# Fitting a minibinder to a PTS EIIB domain

How does a small helical protein grip a surface that offers mostly exposed hydrophobic side chains, with backbone groups and charged residues among them? It has to cover the greasy atoms closely without stranding the polar ones away from water. That is the problem posed by this site on a PTS EIIB type-4 domain-containing protein from Thermodesulfobacteriota.

Target sequence: MALVRVDNRLVHGQILEAWVPFLKASCIVVADDQVASDFFRETVIRMAVPSEVEVVISGVAEFAENNAFRRGCGPKTIVLFSTVSAAWTAYRLGFRFDKLNIGNIYNEECRLCCTPSVQMNDGDIRDITGLRNAGVQIELRRVPREKPIDLFEIVRSMGP

Starting minibinder, 92 residues: SKASRDQMEFTRKMLDLSRKVLARIEAKGLGADEEVAPGEQAKFKAEVIAELKKLAAADKRTLDFVSAFLDEGAKNPENQRKLVSALEGIFN

In silico complex, binder last:
Amino acid sequence: MALVRVDNRLVHGQILEAWVPFLKASCIVVADDQVASDFFRETVIRMAVPSEVEVVISGVAEFAENNAFRRGCGPKTIVLFSTVSAAWTAYRLGFRFDKLNIGNIYNEECRLCCTPSVQMNDGDIRDITGLRNAGVQIELRRVPREKPIDLFEIVRSMGP
Amino acid sequence: SKASRDQMEFTRKMLDLSRKVLARIEAKGLGADEEVAPGEQAKFKAEVIAELKKLAAADKRTLDFVSAFLDEGAKNPENQRKLVSALEGIFN
Repeated sequence: MALVRVDNRLVHGQILEAWVPFLKASCIVVADDQVASDFFRETVIRMAVPSEVEVVISGVAEFAENNAFRRGCGPKTIVLFSTVSAAWTAYRLGFRFDKLNIGNIYNEECRLCCTPSVQMNDGDIRDITGLRNAGVQIELRRVPREKPIDLFEIVRSMGP
Repeated sequence: SKASRDQMEFTRKMLDLSRKVLARIEAKGLGADEEVAPGEQAKFKAEVIAELKKLAAADKRTLDFVSAFLDEGAKNPENQRKLVSALEGIFN
């Protein structure tokens, strides 16, 4: 997998105009239960993605448990989750990755407000900590030209 | 890449057209009120398609999209709002 990312908007301009060309991605996986059951969102995503890039839209558990999806997508695949909870669920169900990219997380009840685009509530913090404890590196990076920021380096620098 | 930019441009065009068509539907009172006779919706669709052809703005993909957009609204006006919302999600 070239990128495993949490982005509350899933497929949008940062993905299509920045990450896809930067990674030379051949496949985008949208692992999201709501999109997987929403004909209109699926249709628009398939229209917006260039034809040479394969689109896979799946429920979270179905994706995590299906080795055929992982084998069929190849090494230049972007996997998108809309929430940290979805990414953690996929990991617990057997989808393995070494790094999670956080692009956009917005919550009204922000308990950890790392940047304007990354605002985590208590549930996000619990699940992201679970990923960190499992050995997953957590990076903040909206687009490739930004310097990646390690989430837990920021948290450590905030003090006790 | 050029392919990513081309698809984003097309998607933006479809969003803009969808918003304009919705605004026209509202202005003519053809939206959620639905006492609209079946012939009225077909007449409106034909008028929109003919206008797009006159502006030389419409290739086949554009005409097909707007036709489907209008057909979805004829089934249920909420479908048009769902399509616009999905398109908006691509850009913000």

Every structure and outcome here is computed, and none comes from a binding experiment. Each variant is compared with the baseline, the best design up to that point.

## The contacts of helices 4 and 1

The binder's I90, on helix 4, lies against the target's V11, V44 and A48 and forms a backbone-to-backbone hydrogen bond with its G13. What does I90H do?

Result: The variant ranks far worse. No reliable binding pose emerges, so histidine's contacts are unknown. A flat, polar ring is probably a poor match for these aliphatic side chains.

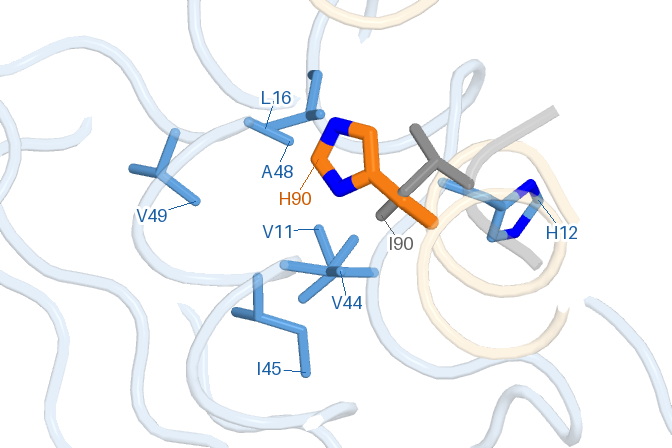
I90H laid onto the earlier design's pose, with the old side chain gray, the new one orange and target residues, including V11, V44 and A48, blue. Each close-up shows one of several predicted models, with close polar atoms joined by dashes; a bond that most other predictions lack is treated as absent in the text.

On binder helix 1, what happens when M8A trims methionine to a methyl group?

Result: Predicted affinity is much lower. M8 rests on the target's L16 and E17, whereas the alanine variant cannot be placed with confidence. Alanine is presumably too short to cover that surface.

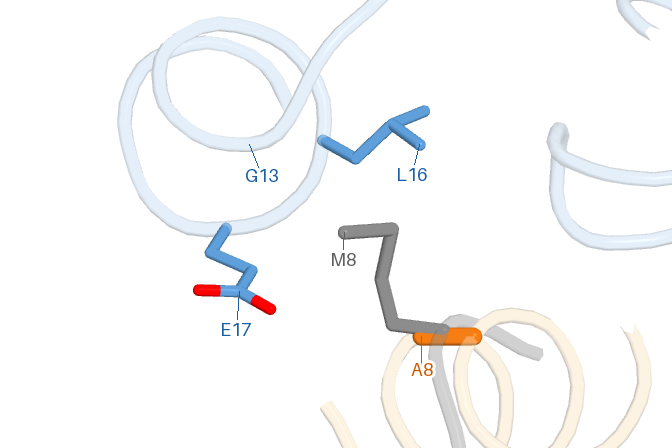
M8A beside target residues G13, L16 and E17.

Back on helix 4, how does I90P fare, with its small nonpolar ring?

Result: The edit is predicted to impair binding severely. The contacts with the target's V11, V44 and A48 give way to an uncertain pose. Proline lacks an amide hydrogen and distorts helices, so it may also disturb the backbone bond to the target's G13.

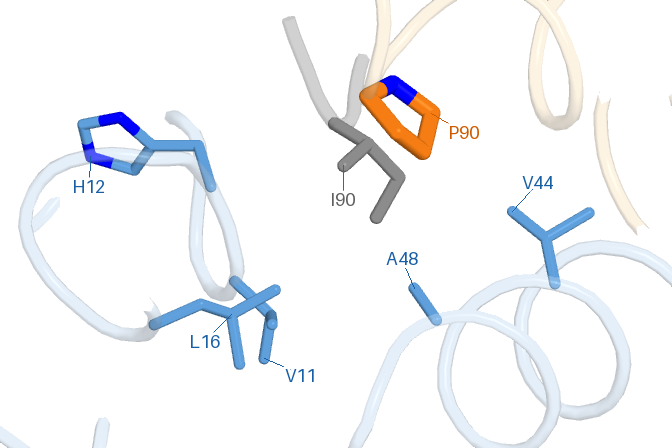
I90P beside target residues V11, V44 and A48.

What if S4L replaces a small polar side chain on helix 1 with a larger hydrophobic one?

Result: This variant ranks worse. S4 hydrogen-bonds to the backbone of the target's L16, and with leucine no dependable pose is found. Leucine gives up the hydroxyl, apparently without enough packing in return.

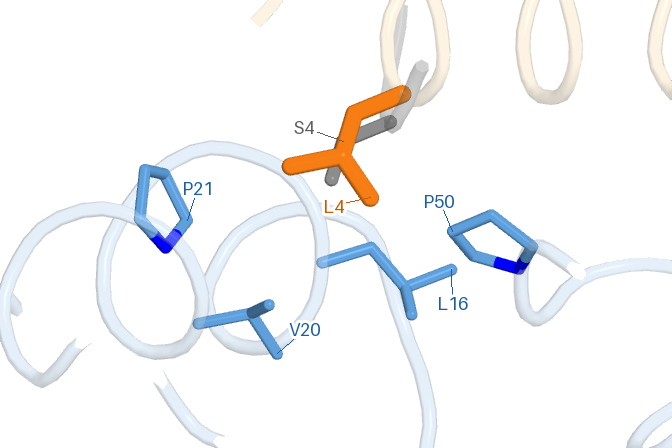
S4L near target residues L16, V20, P21 and P50.

## A binder loop and helix 3

Does it matter if A37P puts a proline into a loop of the binder?

Result: The ranking is essentially unchanged. Neither alanine nor proline keeps a lasting contact with the target, which probably explains the indifference. The baseline keeps A37.

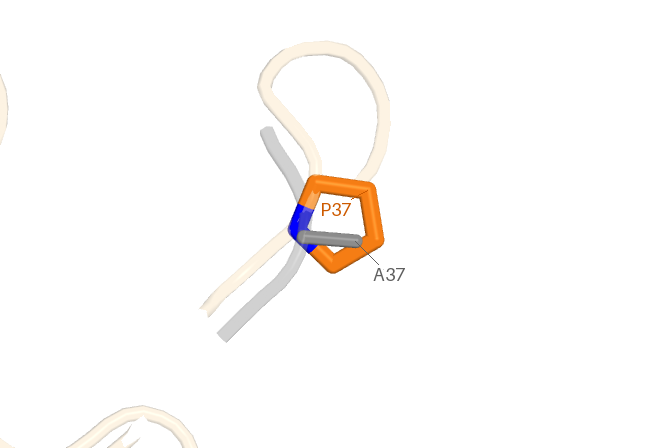
A37P, with no target residue close enough to be drawn.

The binder's E72, on helix 3, lies against the target's F40. What comes of removing its charge with E72I?

Result: Predicted affinity drops sharply. The contact with F40 is replaced by no trustworthy pose at all. Glutamate may suit this spot because its methylene groups can touch the ring while its tip stays in water, though the contacts do not settle the cause.

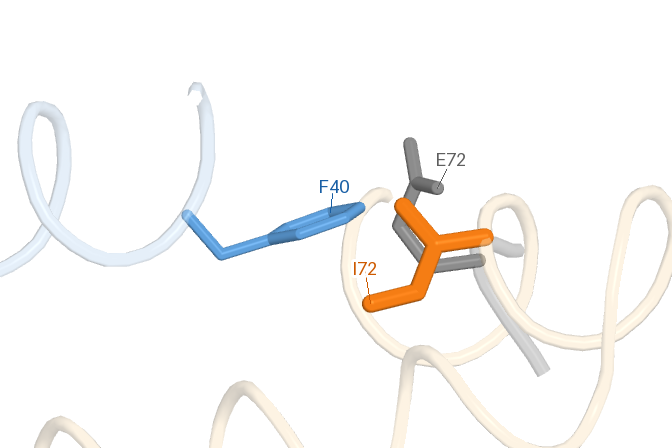
E72I beside the target's F40.

## The two sides of the target's L16

Tryptophan offers much more surface than isoleucine. How does I90W rank?

Result: It ranks far below the baseline. Isoleucine nestles among the target's V11, V44 and A48, but the tryptophan variant has no well-defined placement. The double ring is likely too bulky for that space.

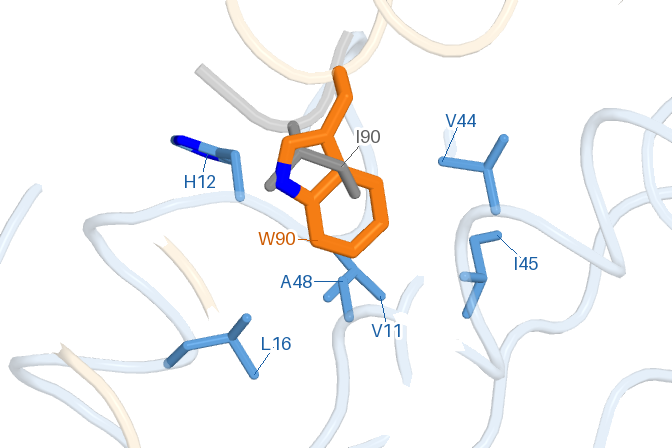
I90W among target residues V11, L16, V44 and A48.

What does S4D do, keeping binder position 4 polar but making it negative?

Result: It is predicted to impair binding greatly. Serine's hydrogen bond to the backbone of the target's L16 has no clear successor, since the pose becomes unreliable. Aspartate cannot donate such a bond, and its charge may sit poorly by a largely nonpolar patch.

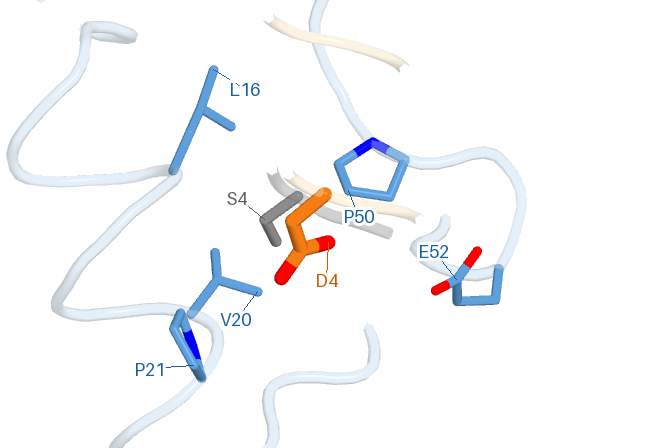
S4D near target residues L16, V20, P50 and E52.

And what about S4I, with a hydrophobic side chain that branches next to the backbone?

Result: The variant ranks better and becomes the baseline. In place of serine's hydrogen bond, I4 touches the target's L16, E17, V20, P21 and P50, while the binder's Q7 gains contact with the target's A48. Since leucine ranks worse than serine, hydrophobicity alone cannot be the reason. Isoleucine's shape probably fits the patch.

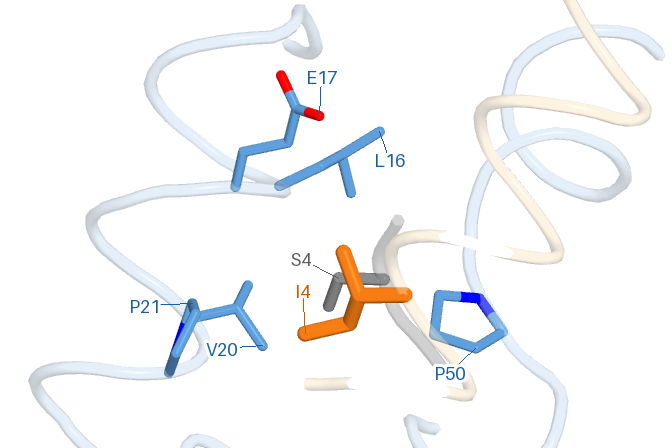
S4I against target residues L16, E17, V20, P21 and P50.

## Helix 4 along the target's F40 and V44

The binder's K82 also leans on the target's F40. With I4 in place, what follows from K82I?

Result: Predicted affinity is far lower. Lysine meets the ring, but the isoleucine variant yields no convincing complex. As at binder position 72, a flexible chain with a charged end may suit a partly exposed site.

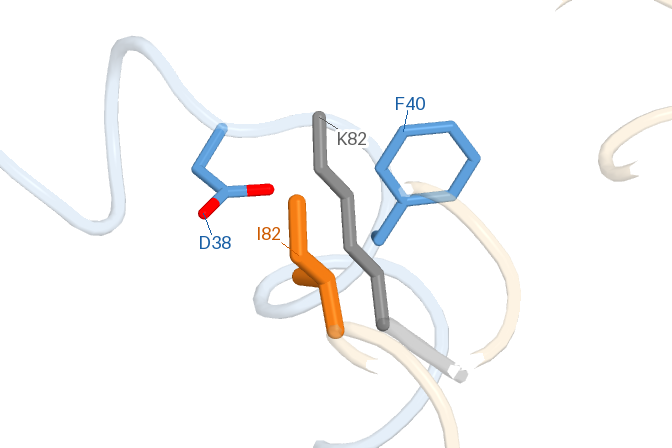
K82I near target residues D38 and F40.

One residue along, what is the effect of the aromatic edit L83Y?

Result: It is predicted to improve binding and is carried forward. Leucine touches only the target's F40, while tyrosine reaches both F40 and V44. The broader ring plausibly covers more of this helical face.

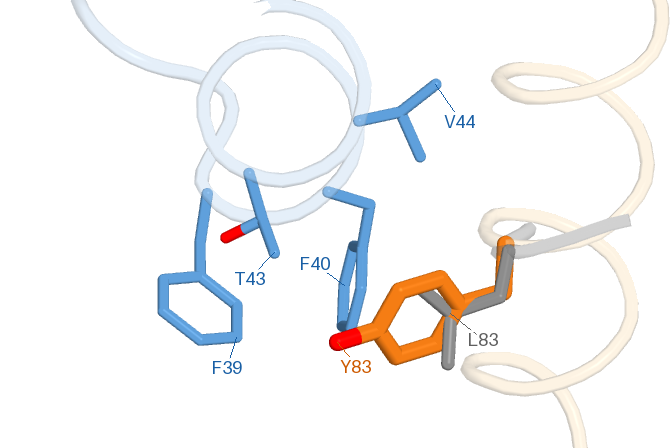
L83Y beside target residues F39, F40, T43 and V44.

Threonine branches as isoleucine does, but is smaller and carries a hydroxyl. Where does I90T land?

Result: It ranks much worse than the baseline. The fit against the target's V11, V44 and A48 again dissolves into an uncertain pose. Taken with histidine, proline and tryptophan, this suggests that the position needs both the size and the nonpolar character of isoleucine.

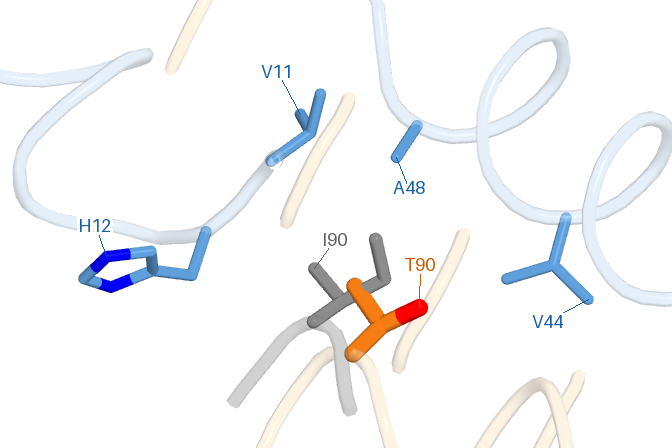
I90T beside target residues V11, H12, V44 and A48.

## The target helix from F40 to M47

On binder helix 3, F65 rests on the target's M47. What happens when F65I exchanges the ring for a smaller branched chain?

Result: Predicted affinity is higher, and I65 joins the baseline. Isoleucine still touches M47, and the contact changes lie elsewhere. The binder's R61, V66 and F69 now meet the target's S51, M47 and F40, respectively, while the binder's Y83 loses the target's V44. The smaller side chain may let helix 3 settle closer.

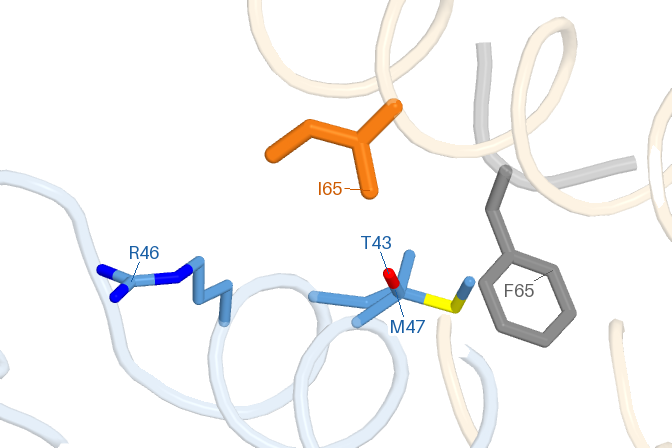
F65I, with the old binder laid onto the new pose, near target residues T43, R46 and M47.

What does N79Y bring by placing another binder ring beside the target's F40?

Result: The variant ranks about the same, so N79 stays. Both side chains touch F40. The binder's Q7 gains the target's V49 and the binder's I4 loses the target's P50, shifts that may offset each other.

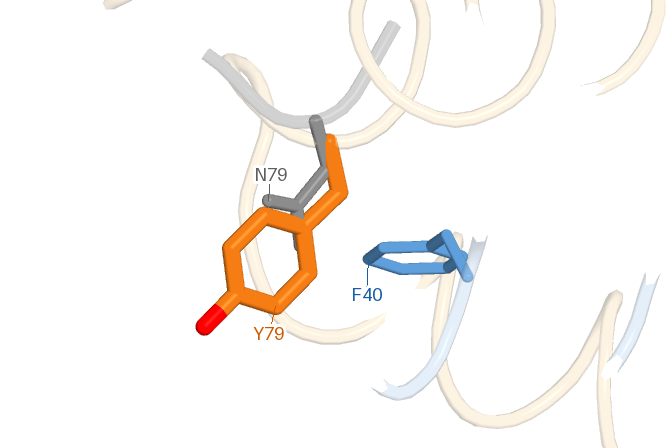
N79Y beside the target's F40.

How does the interface respond to F69L, which makes an aromatic position on helix 3 aliphatic?

Result: The variant ranks better, and the edit is kept. F69 touches the target's F40, T43, V44 and M47, and leucine retains all but M47. The binder's T11 regains its starting contact with M47, while its I4 loses the target's P50. These contacts do not clearly explain the gain, although leucine may ease crowding.

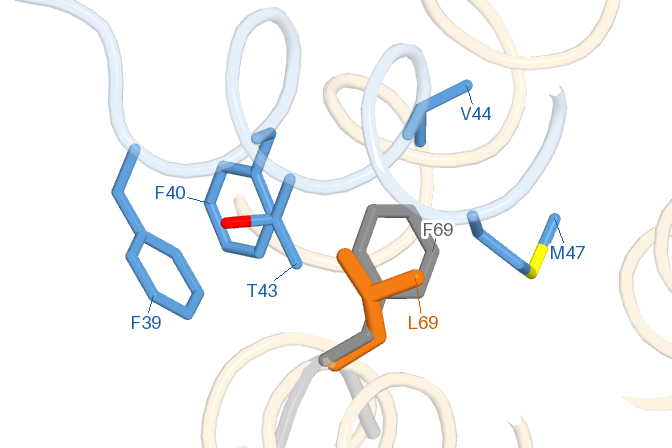
F69L among target residues F40, T43, V44 and M47.

## The whole interface

The best design carries S4I, F65I, F69L and L83Y. It ranks far better than the start, and its interface is predicted with confidence.

Final sequence: SKAIRDQMEFTRKMLDLSRKVLARIEAKGLGADEEVAPGEQAKFKAEVIAELKKLAAADKRTLDIVSALLDEGAKNPENQRKYVSALEGIFN

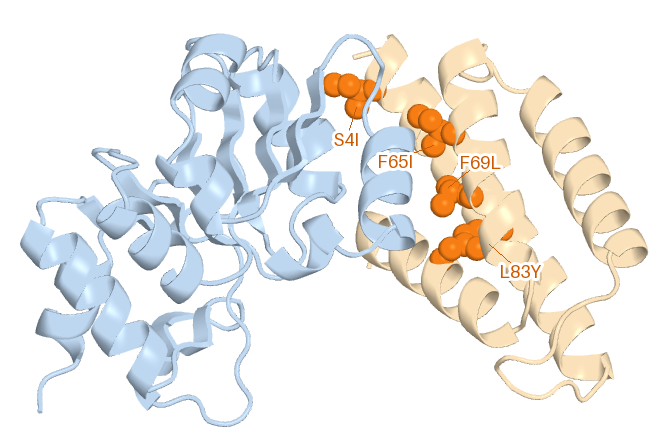
The final complex, with the target pale blue, the binder pale orange and the side chains that differ from the start as orange spheres.

So what does this target want? The predictions favor close coverage of its F40, V44 and M47. The binder's F10, T11, M14, I65 and V66 surround M47, and its L69, E72, N79, K82, Y83 and A86 surround F40. Aliphatic side chains are preferred to phenylalanine at binder positions 65 and 69, and tyrosine to leucine at 83.

Isoleucine is favored at binder position 90, against the target's V11, V44 and A48, and at position 4, where it shares the target's L16 and E17 with a long methionine at binder position 8. The binder's Q7 and R61 add modelled hydrogen bonds to the target backbone, though no variant tests them.

The predictions disfavor polar residues, bulky rings or proline at binder position 90, alanine at 8, and leucine or aspartate at 4. They also favor keeping the flexible, charged E72 and K82 over isoleucine, even beside the target's hydrophobic F40.